User: The target is a HEPN domain-containing protein from a Nitrososphaeria archaeon: MSLFKEFARSYIREALRDLKRAENMLKAEDYPASIFFSQQCVEKAVKAMLEVKGEYVYNHGPRLAGYFLKTFQEDWRRGFDKILEALEKLQEYYTRSRYPFIIDEKVIEPSQYIPKEKAEKAIKLAEEAFLEAKRYLEDEGVRIEDH

The starting design is a 94-residue minibinder: RRRRTAAEEEEAKARRQLKIIIYDAMNLYEDVAEENGIDVYSNDGDALGLRFYYYDLLDYTDEDNPDVTLEEAYEAAVDFVLEVRRQVEKILAQ

Predicted structure:
């Protein structure tokens, strides 16, 4: 297996670990931590797919989403709609899950911004994106588990 | 799940191309801001405001948003590009 495919396998394994962390944090009622790990799951799943294409990406947010869309636009699969949706809807939680911010001269904390419902939706988005990324990787000869 | 028609697939592709325009504009802002010592993940001020505008725009232009036509999505993306240009020019003028 090429080094790119080995890295892709490592990334998708870490994405699965982050999804499980998100589930554990939801059970612990730590909704900001749960949504953060959902966001991280999607980011790592996308980076795994980009590794298969020989792309190494450090970025987040619009850079990562842009690389994903530009790389796959000519071979777009219907399931990639779920991956793009998760990337876009979760990208704000890269910071909003971890740092307070100011709106209308009021400090908003992550726990005030992120109720249980947002965390639950984020896990569902992350799980769907993860499964589509895993399916793509399997088609390209990359599996989470050895046969 | 119902299959998309050829027309629906063509529109979805057009909306994905529109997202590239939005991402590229935001990337330009982030590049200029970083080169000029502005934290692109600021918790207040113009940087925060532009980042929320960007998030709201992505929701508004989404291909599954039934309330927004492709023309309306395009017009919103152009408005965002113009706002990014205004903020970039402001940064470069300081």
């Amino acid at each position: 297996m090429s080094l790119f495919k080995e890295f892709a396998r490592s990334y998708i394994r870490e994405a699965l670990r982050d999804l499980k962390r998100a589930e554990n944090m939801l059970k612990a009622e730590d909704y900001p931590a749960s949504i953060f790990f959902s966001q991280q799951c999607v980011e790592k799943a996308v980076k795994a797919m980009l590794e298969v294409k020989g792309e190494y990406v450090y970025n987040h947010g619009p850079r990562l989403a842009g690389y994903f869309l530009k790389t796959f636009q000519e071979d777009w699969r219907r399931g990639f709609d779920k991956i793009l949706e998760a990337l876009e809807k979760l990208q704000e939680y890269y910071t909003r899950s971890r740092y307070p911010f100011i709106i209308d001269e009021k400090v908003i904390e992550p726990s005030q911004y992120i109720p249980k419902e947002k965390a639950e939706k984020a896990i569902k988005l992350a799980e769907e994106a993860f499964l589509e990324a895993k399916r793509y990787l399997e088609d390209e000869g990359v599996r989470i588990e050895d046969h | 799940r119902r299959r998309r028609t050829a027309a629906e697939e063509e529109e979805a592709k057009a909306r994905r191309q529109l997202k590239i325009i939005i991402y590229d504009a935001m990337n330009l802002y982030e590049d200029v801001a970083e080169e000029n010592g502005i934290d692109v993940y600021s918790n207040d001020g113009d940087a925060l405001g532009l980042r929320f505008y960007y998030y709201d725009l992505l929701d508004y232009t989404d291909e599954d948003n039934p309330d927004v036509t492709l023309e309306e999505a395009y017009e919103a993306a152009v408005d965002f590009v113009l706002e990014v240009r205004r903020q970039v020019e402001k940064i470069l003028a300081q």

How does it sit?

Advisor: The structures and outcomes here are all computed, so they are plausible predictions that no measurement has confirmed. The binder's first helix lies across target Pro62, Leu69 and Trp76, with salt bridges to Arg63, Lys70, Asp81 and Glu88. Its second helix and the preceding loop meet the target strand from Phe101 to Ile103, while its N-terminal tail reaches target Arg78.

User: What does T61V do in the second helix?

Advisor: Predicted affinity falls sharply, so the start remains the working design. Neither side chain holds a target contact, yet binder Tyr23 and Met26 leave target Pro62. Removing the hydroxyl may disturb the binder's shape.

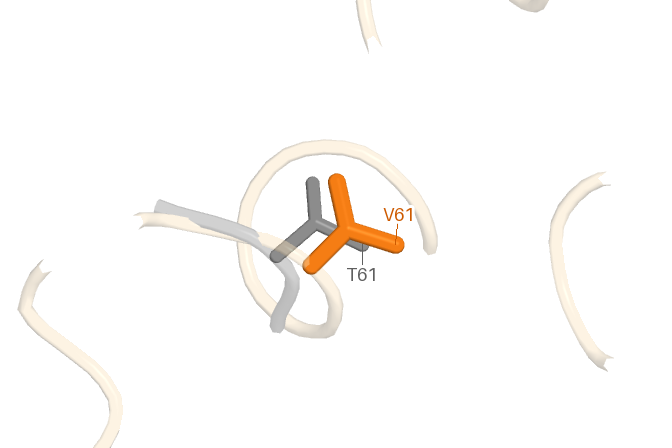
T61V, with the old side chain gray and the new orange; target residues, blue in close-ups, are too distant to appear. Dashes in these pictures mark polar contacts in a single prediction; a bond that most other predictions lack is treated as absent in the text.

User: What about R3P, S42T and R51F together?

Advisor: This variant scores above the start and becomes the working design. Binder Pro3 stays off the target, like the arginine before it. Loop residue Thr42 gains a backbone hydrogen bond with target Ile102. In the second helix, Arg51 only grazes target Pro62, whereas Phe51 rests against target Glu92 and Arg96. No substitution can take the credit alone.

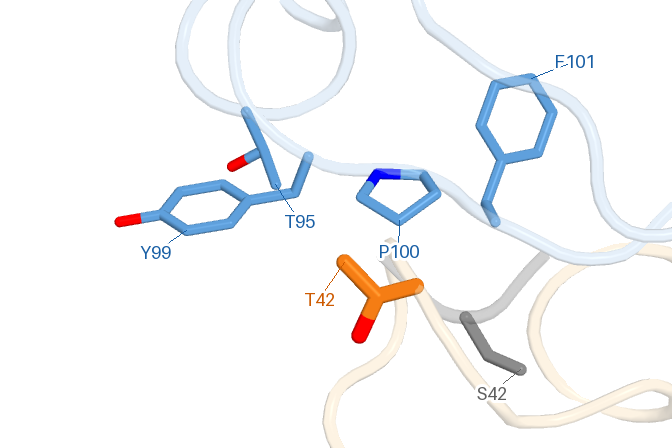
S42T near target Thr95, Tyr99, Pro100 and Phe101, with the old binder laid onto the new pose.

User: And E75Q, in the third helix?

Advisor: It scores below the working design and is dropped. Neither residue engages the target, though binder Tyr23 loses target Leu84 and binder Arg1 approaches the target's positive Arg78 and Lys82. Any effect seems indirect.

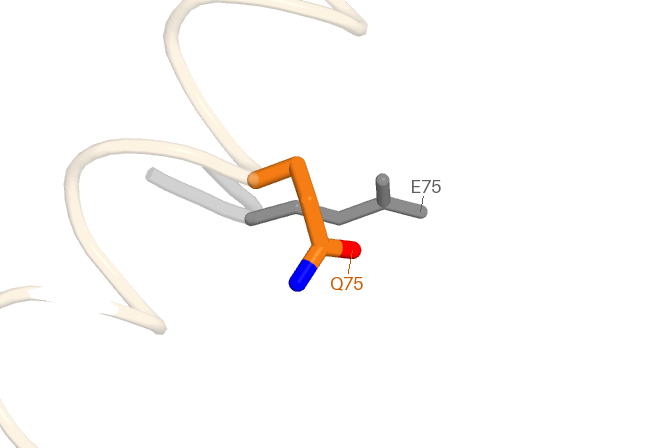
E75Q, with no target residue near enough to draw.

User: How do N43D, F51Y and E71S fare?

Advisor: Predicted affinity falls, and none is kept. Binder Asp43 loses asparagine's light touch on target Ile102, and binder Tyr51 loses phenylalanine's packing against target Glu92 and Arg96. Binder position 71 makes no contact either way. Their separate costs are unknown.

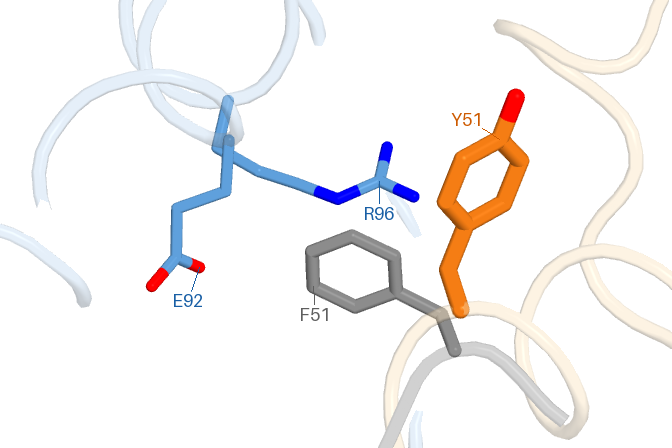
F51Y beside target Glu92 and Arg96.

User: What happens with Y55N, in the second helix?

Advisor: Predicted affinity rises, and Asn55 is carried forward. The tyrosine packs and hydrogen-bonds along the target helix from Glu88 to Glu92, while asparagine only brushes it. The contacts don't explain the gain, though a smaller residue might ease crowding.

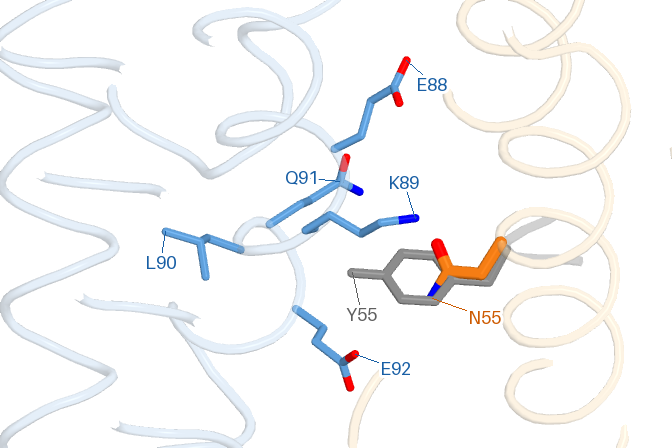
Y55N beside target Glu88 through Glu92.

User: And K19F, in the first helix?

Advisor: The variant scores far below the working design, so Lys19 stays. Lysine lies against target Glu88 and forms a salt bridge with it. With phenylalanine, the binder cannot be placed reliably, suggesting that this charge pair anchors it.

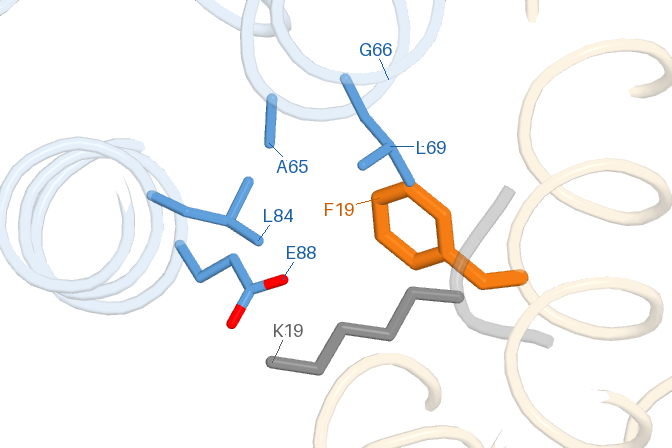
K19F near target Leu69, Leu84 and Glu88.

User: What about R16Y, a turn away?

Advisor: Predicted affinity falls, and Arg16 remains. Both side chains cover target Leu69 and Trp76, and tyrosine adds hydrogen bonds to target Trp76 and Asp81. However, binder Lys19 stops packing against target Glu88. A positive charge may suit this spot near an aspartate better than extra hydrogen bonds do.

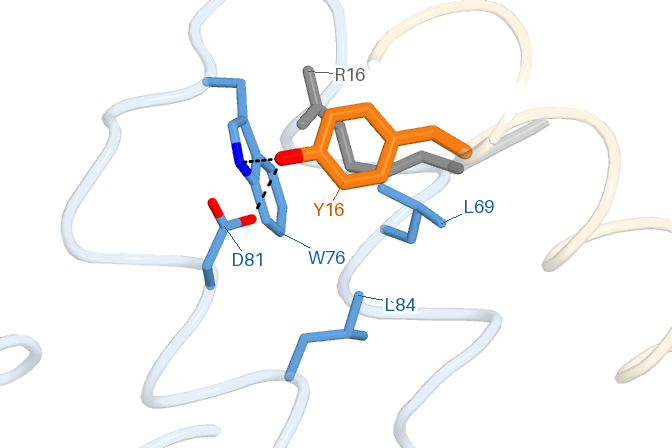
R16Y among target Leu69, Trp76, Asp81 and Leu84.

User: What does T42V do in the loop?

Advisor: Predicted affinity is essentially unchanged, and Thr42 stays. Valine loses the packing against target Phe101 but preserves the backbone hydrogen bond with Ile102, which needs no side-chain hydroxyl.

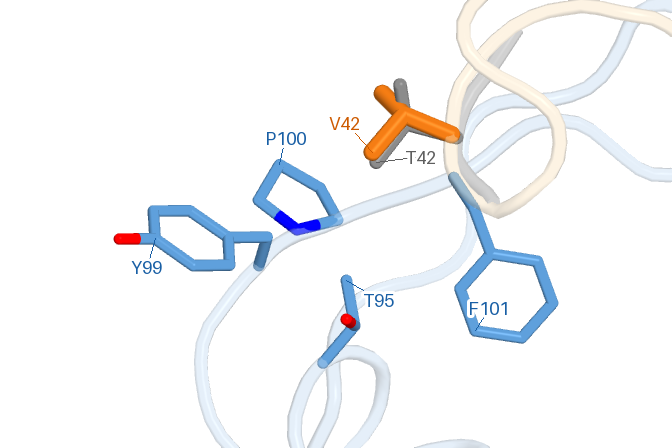
T42V near target Thr95, Tyr99, Pro100 and Phe101.

User: And R4D, in the tail?

Advisor: It scores below the working design and is set aside. Binder Arg4 lies against target Arg78, despite their like charges, and pairs with target Asp81. Aspartate holds neither contact, probably because it is short and repels Asp81.

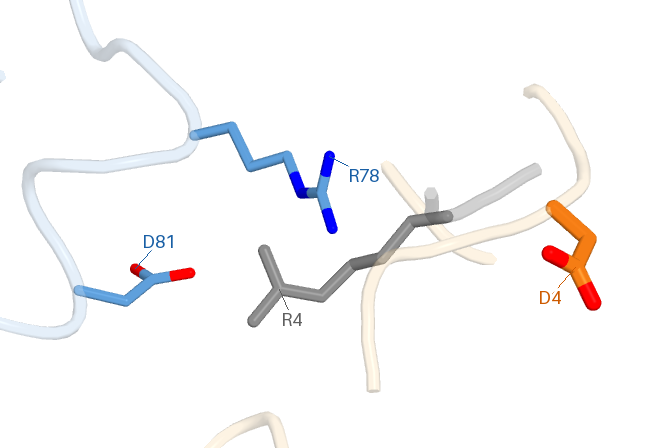
R4D beside target Arg78 and Asp81.

User: What comes of K19E, Y41H and L58N?

Advisor: Predicted affinity falls steeply, and all are discarded. In the working design, Lys19 and Leu58 meet target Glu88, while Tyr41 engages target Thr95 and the Arg96 backbone. The variant has no dependable placement. Charge reversal opposite Glu88 is a likely cause, although the other substitutions may contribute.

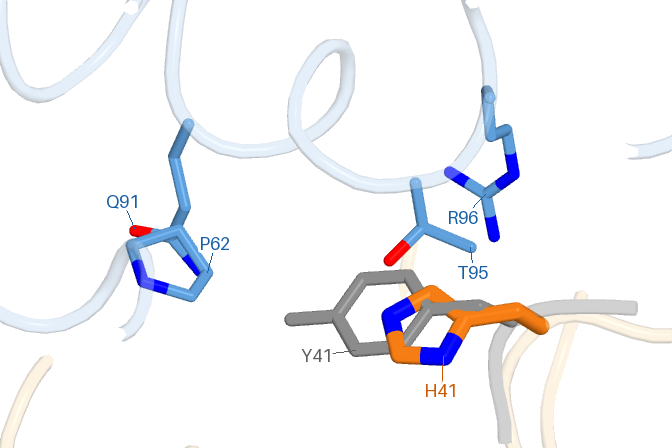
Y41H near target Pro62, Gln91, Thr95 and Arg96, with the variant laid onto the earlier pose.

User: How about R4K, K19M and E30Y?

Advisor: This variant scores far below the working design, which stands. The original residues form salt bridges with target Asp81, Glu88 and Arg63, respectively, and the new arrangement is too uncertain to read. Methionine resembles lysine in shape but lacks its charge, again implicating binder position 19 without isolating it.

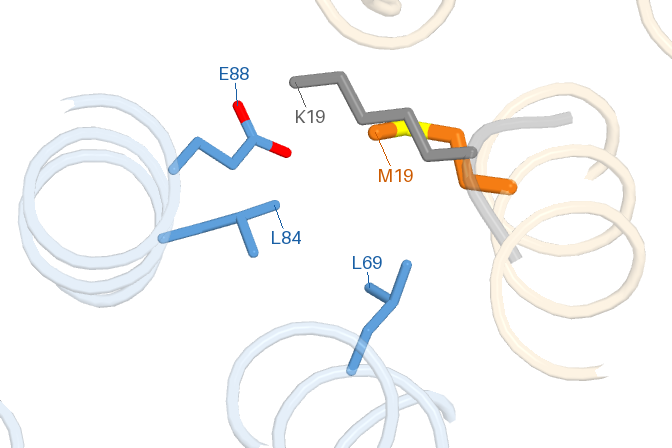
K19M near target Leu69, Leu84 and Glu88.

User: And R1Q, E30W and G45E?

Advisor: Predicted affinity rises, and all three join the working design. Binder Gln1 keeps arginine's packing against target Arg78 without the repulsion. In the first helix, Trp30 trades a salt bridge with target Arg63 for packing over Pro62 and Arg63, while binder Glu34 takes up that bridge. Binder Glu45 skims target Glu105, where glycine has no contact. Any of these could help.

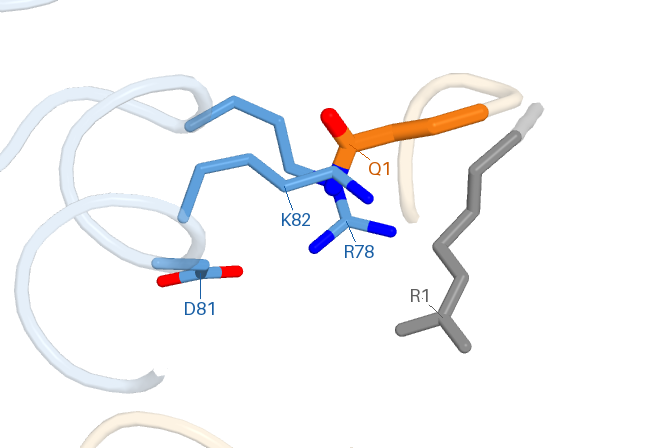
R1Q near target Arg78, Asp81 and Lys82.

User: What does N36H do, late in the first helix?

Advisor: It scores level with the working design and is not adopted. Neither side chain has a lasting contact with the target.

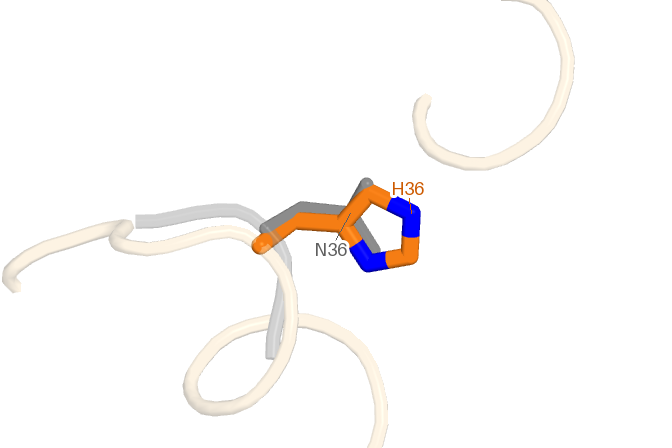
N36H, with no target residue within drawing range.

User: What about Q1S, K19E and F52M?

Advisor: There is a large fall in predicted affinity, so nothing carries over. Beforehand, binder Gln1 rests on target Arg78, Lys19 pairs with target Glu88, and Phe52 grazes target Ile103 and Tyr113. Afterwards no trustworthy pose emerges, as with the other variants replacing Lys19.

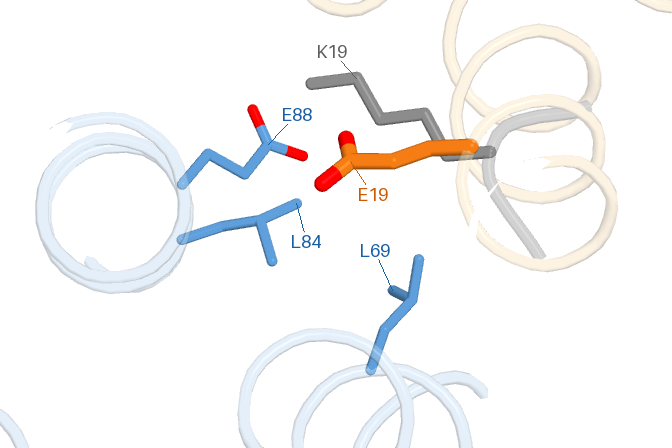
K19E near target Leu69, Leu84 and Glu88, with the variant laid onto the earlier pose.

User: And F51Q?

Advisor: Predicted affinity holds about steady, and Phe51 remains. Glutamine gives up the ring's contact with target Glu92, so that packing appears dispensable in this design.

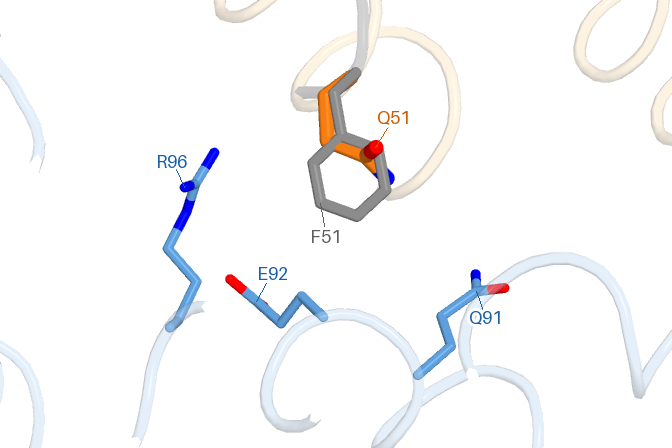
F51Q beside target Gln91, Glu92 and Arg96.

User: How does L48I fare, in the second helix?

Advisor: The variant scores above the working design and replaces it. Leucine touches target Phe101 and Ile103, whereas isoleucine touches Phe101 and Ile102. Binder Glu45 also settles against target Ile102 and Glu105, and binder Phe51 reaches target Pro62. Branching nearer the backbone may seat the helix better on this hydrophobic strand.

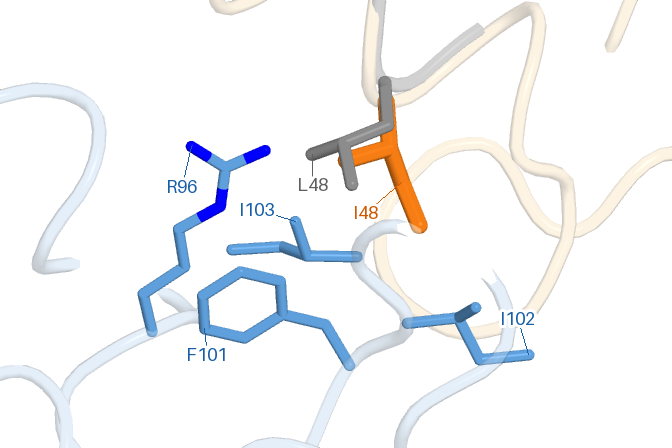
L48I beside target Arg96, Phe101, Ile102 and Ile103.

User: What does F51I do?

Advisor: Predicted affinity falls, so Phe51 is retained. The ring now spans target Pro62, Glu92 and Arg96, and isoleucine holds none of them. Since glutamine is tolerated earlier, either the ring matters more alongside binder Ile48 or isoleucine's branched shape may fit poorly here.

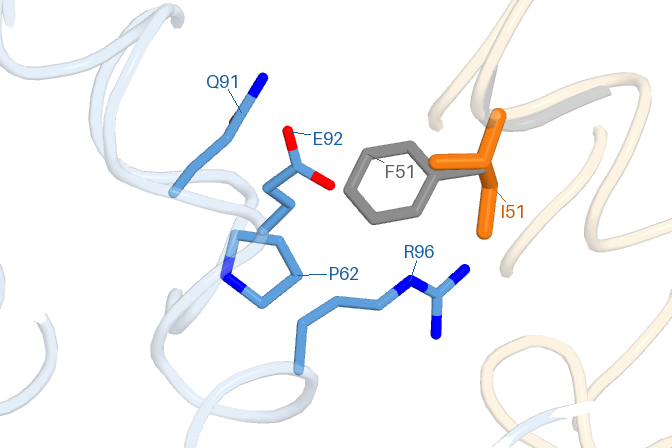
F51I near target Pro62, Gln91, Glu92 and Arg96.

User: And R16E?

Advisor: It scores far below the working design and is rejected. Arginine lies across target Leu69 and Trp76, while glutamate leaves the binder's position uncertain. Repulsion from target Asp81 could explain why an acid costs more than neutral tyrosine.

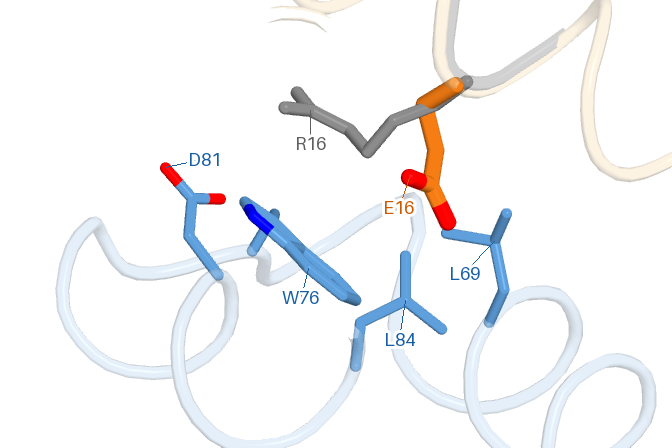
R16E near target Leu69, Trp76, Asp81 and Leu84, with the variant laid onto the earlier pose.

User: Which design is best overall?

Advisor: The one carrying R1Q, R3P, E30W, S42T, G45E, L48I, R51F and Y55N. Its predicted affinity is far above the start's, and its interface is confidently modelled.

Its sequence is: QRPRTAAEEEEAKARRQLKIIIYDAMNLYWDVAEENGIDVYTNDEDAIGLFFYYNDLLDYTDEDNPDVTLEEAYEAAVDFVLEVRRQVEKILAQ

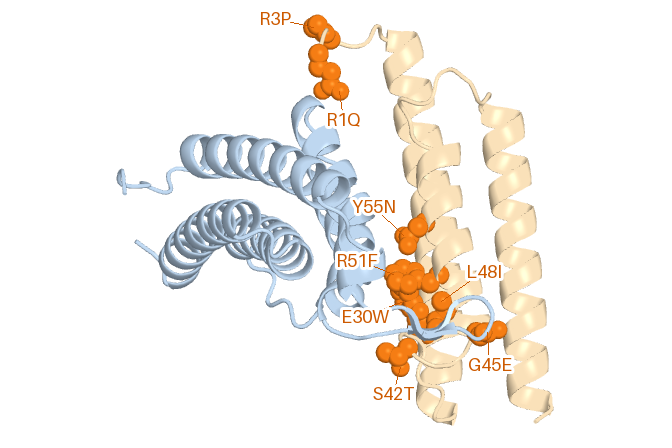
The final complex, with the target pale blue, the binder pale orange and side chains that differ from the start as orange spheres.

User: What does this target want from a binder?

Advisor: The predictions most clearly favor long, positive side chains on the first helix: Lys19 facing target Glu88, and Arg16 over target Leu69 and Trp76. They also favor binder Arg4 by target Asp81, binder Ile48 against target Phe101 and Ile102, and asparagine over tyrosine at binder position 55.

Binder Phe51 suits the surface around target Glu92 and Arg96, and either threonine or valine at binder position 42 supports backbone pairing with the target strand. Binder Gln1, Trp30 and Glu45 are supported only as a group.

The predictions argue against replacing binder Lys19, putting acids at positions 4 or 16, or placing isoleucine at 51. They also favor keeping binder Thr61 and Glu75, where even conservative substitutions away from the contacts lower predicted affinity.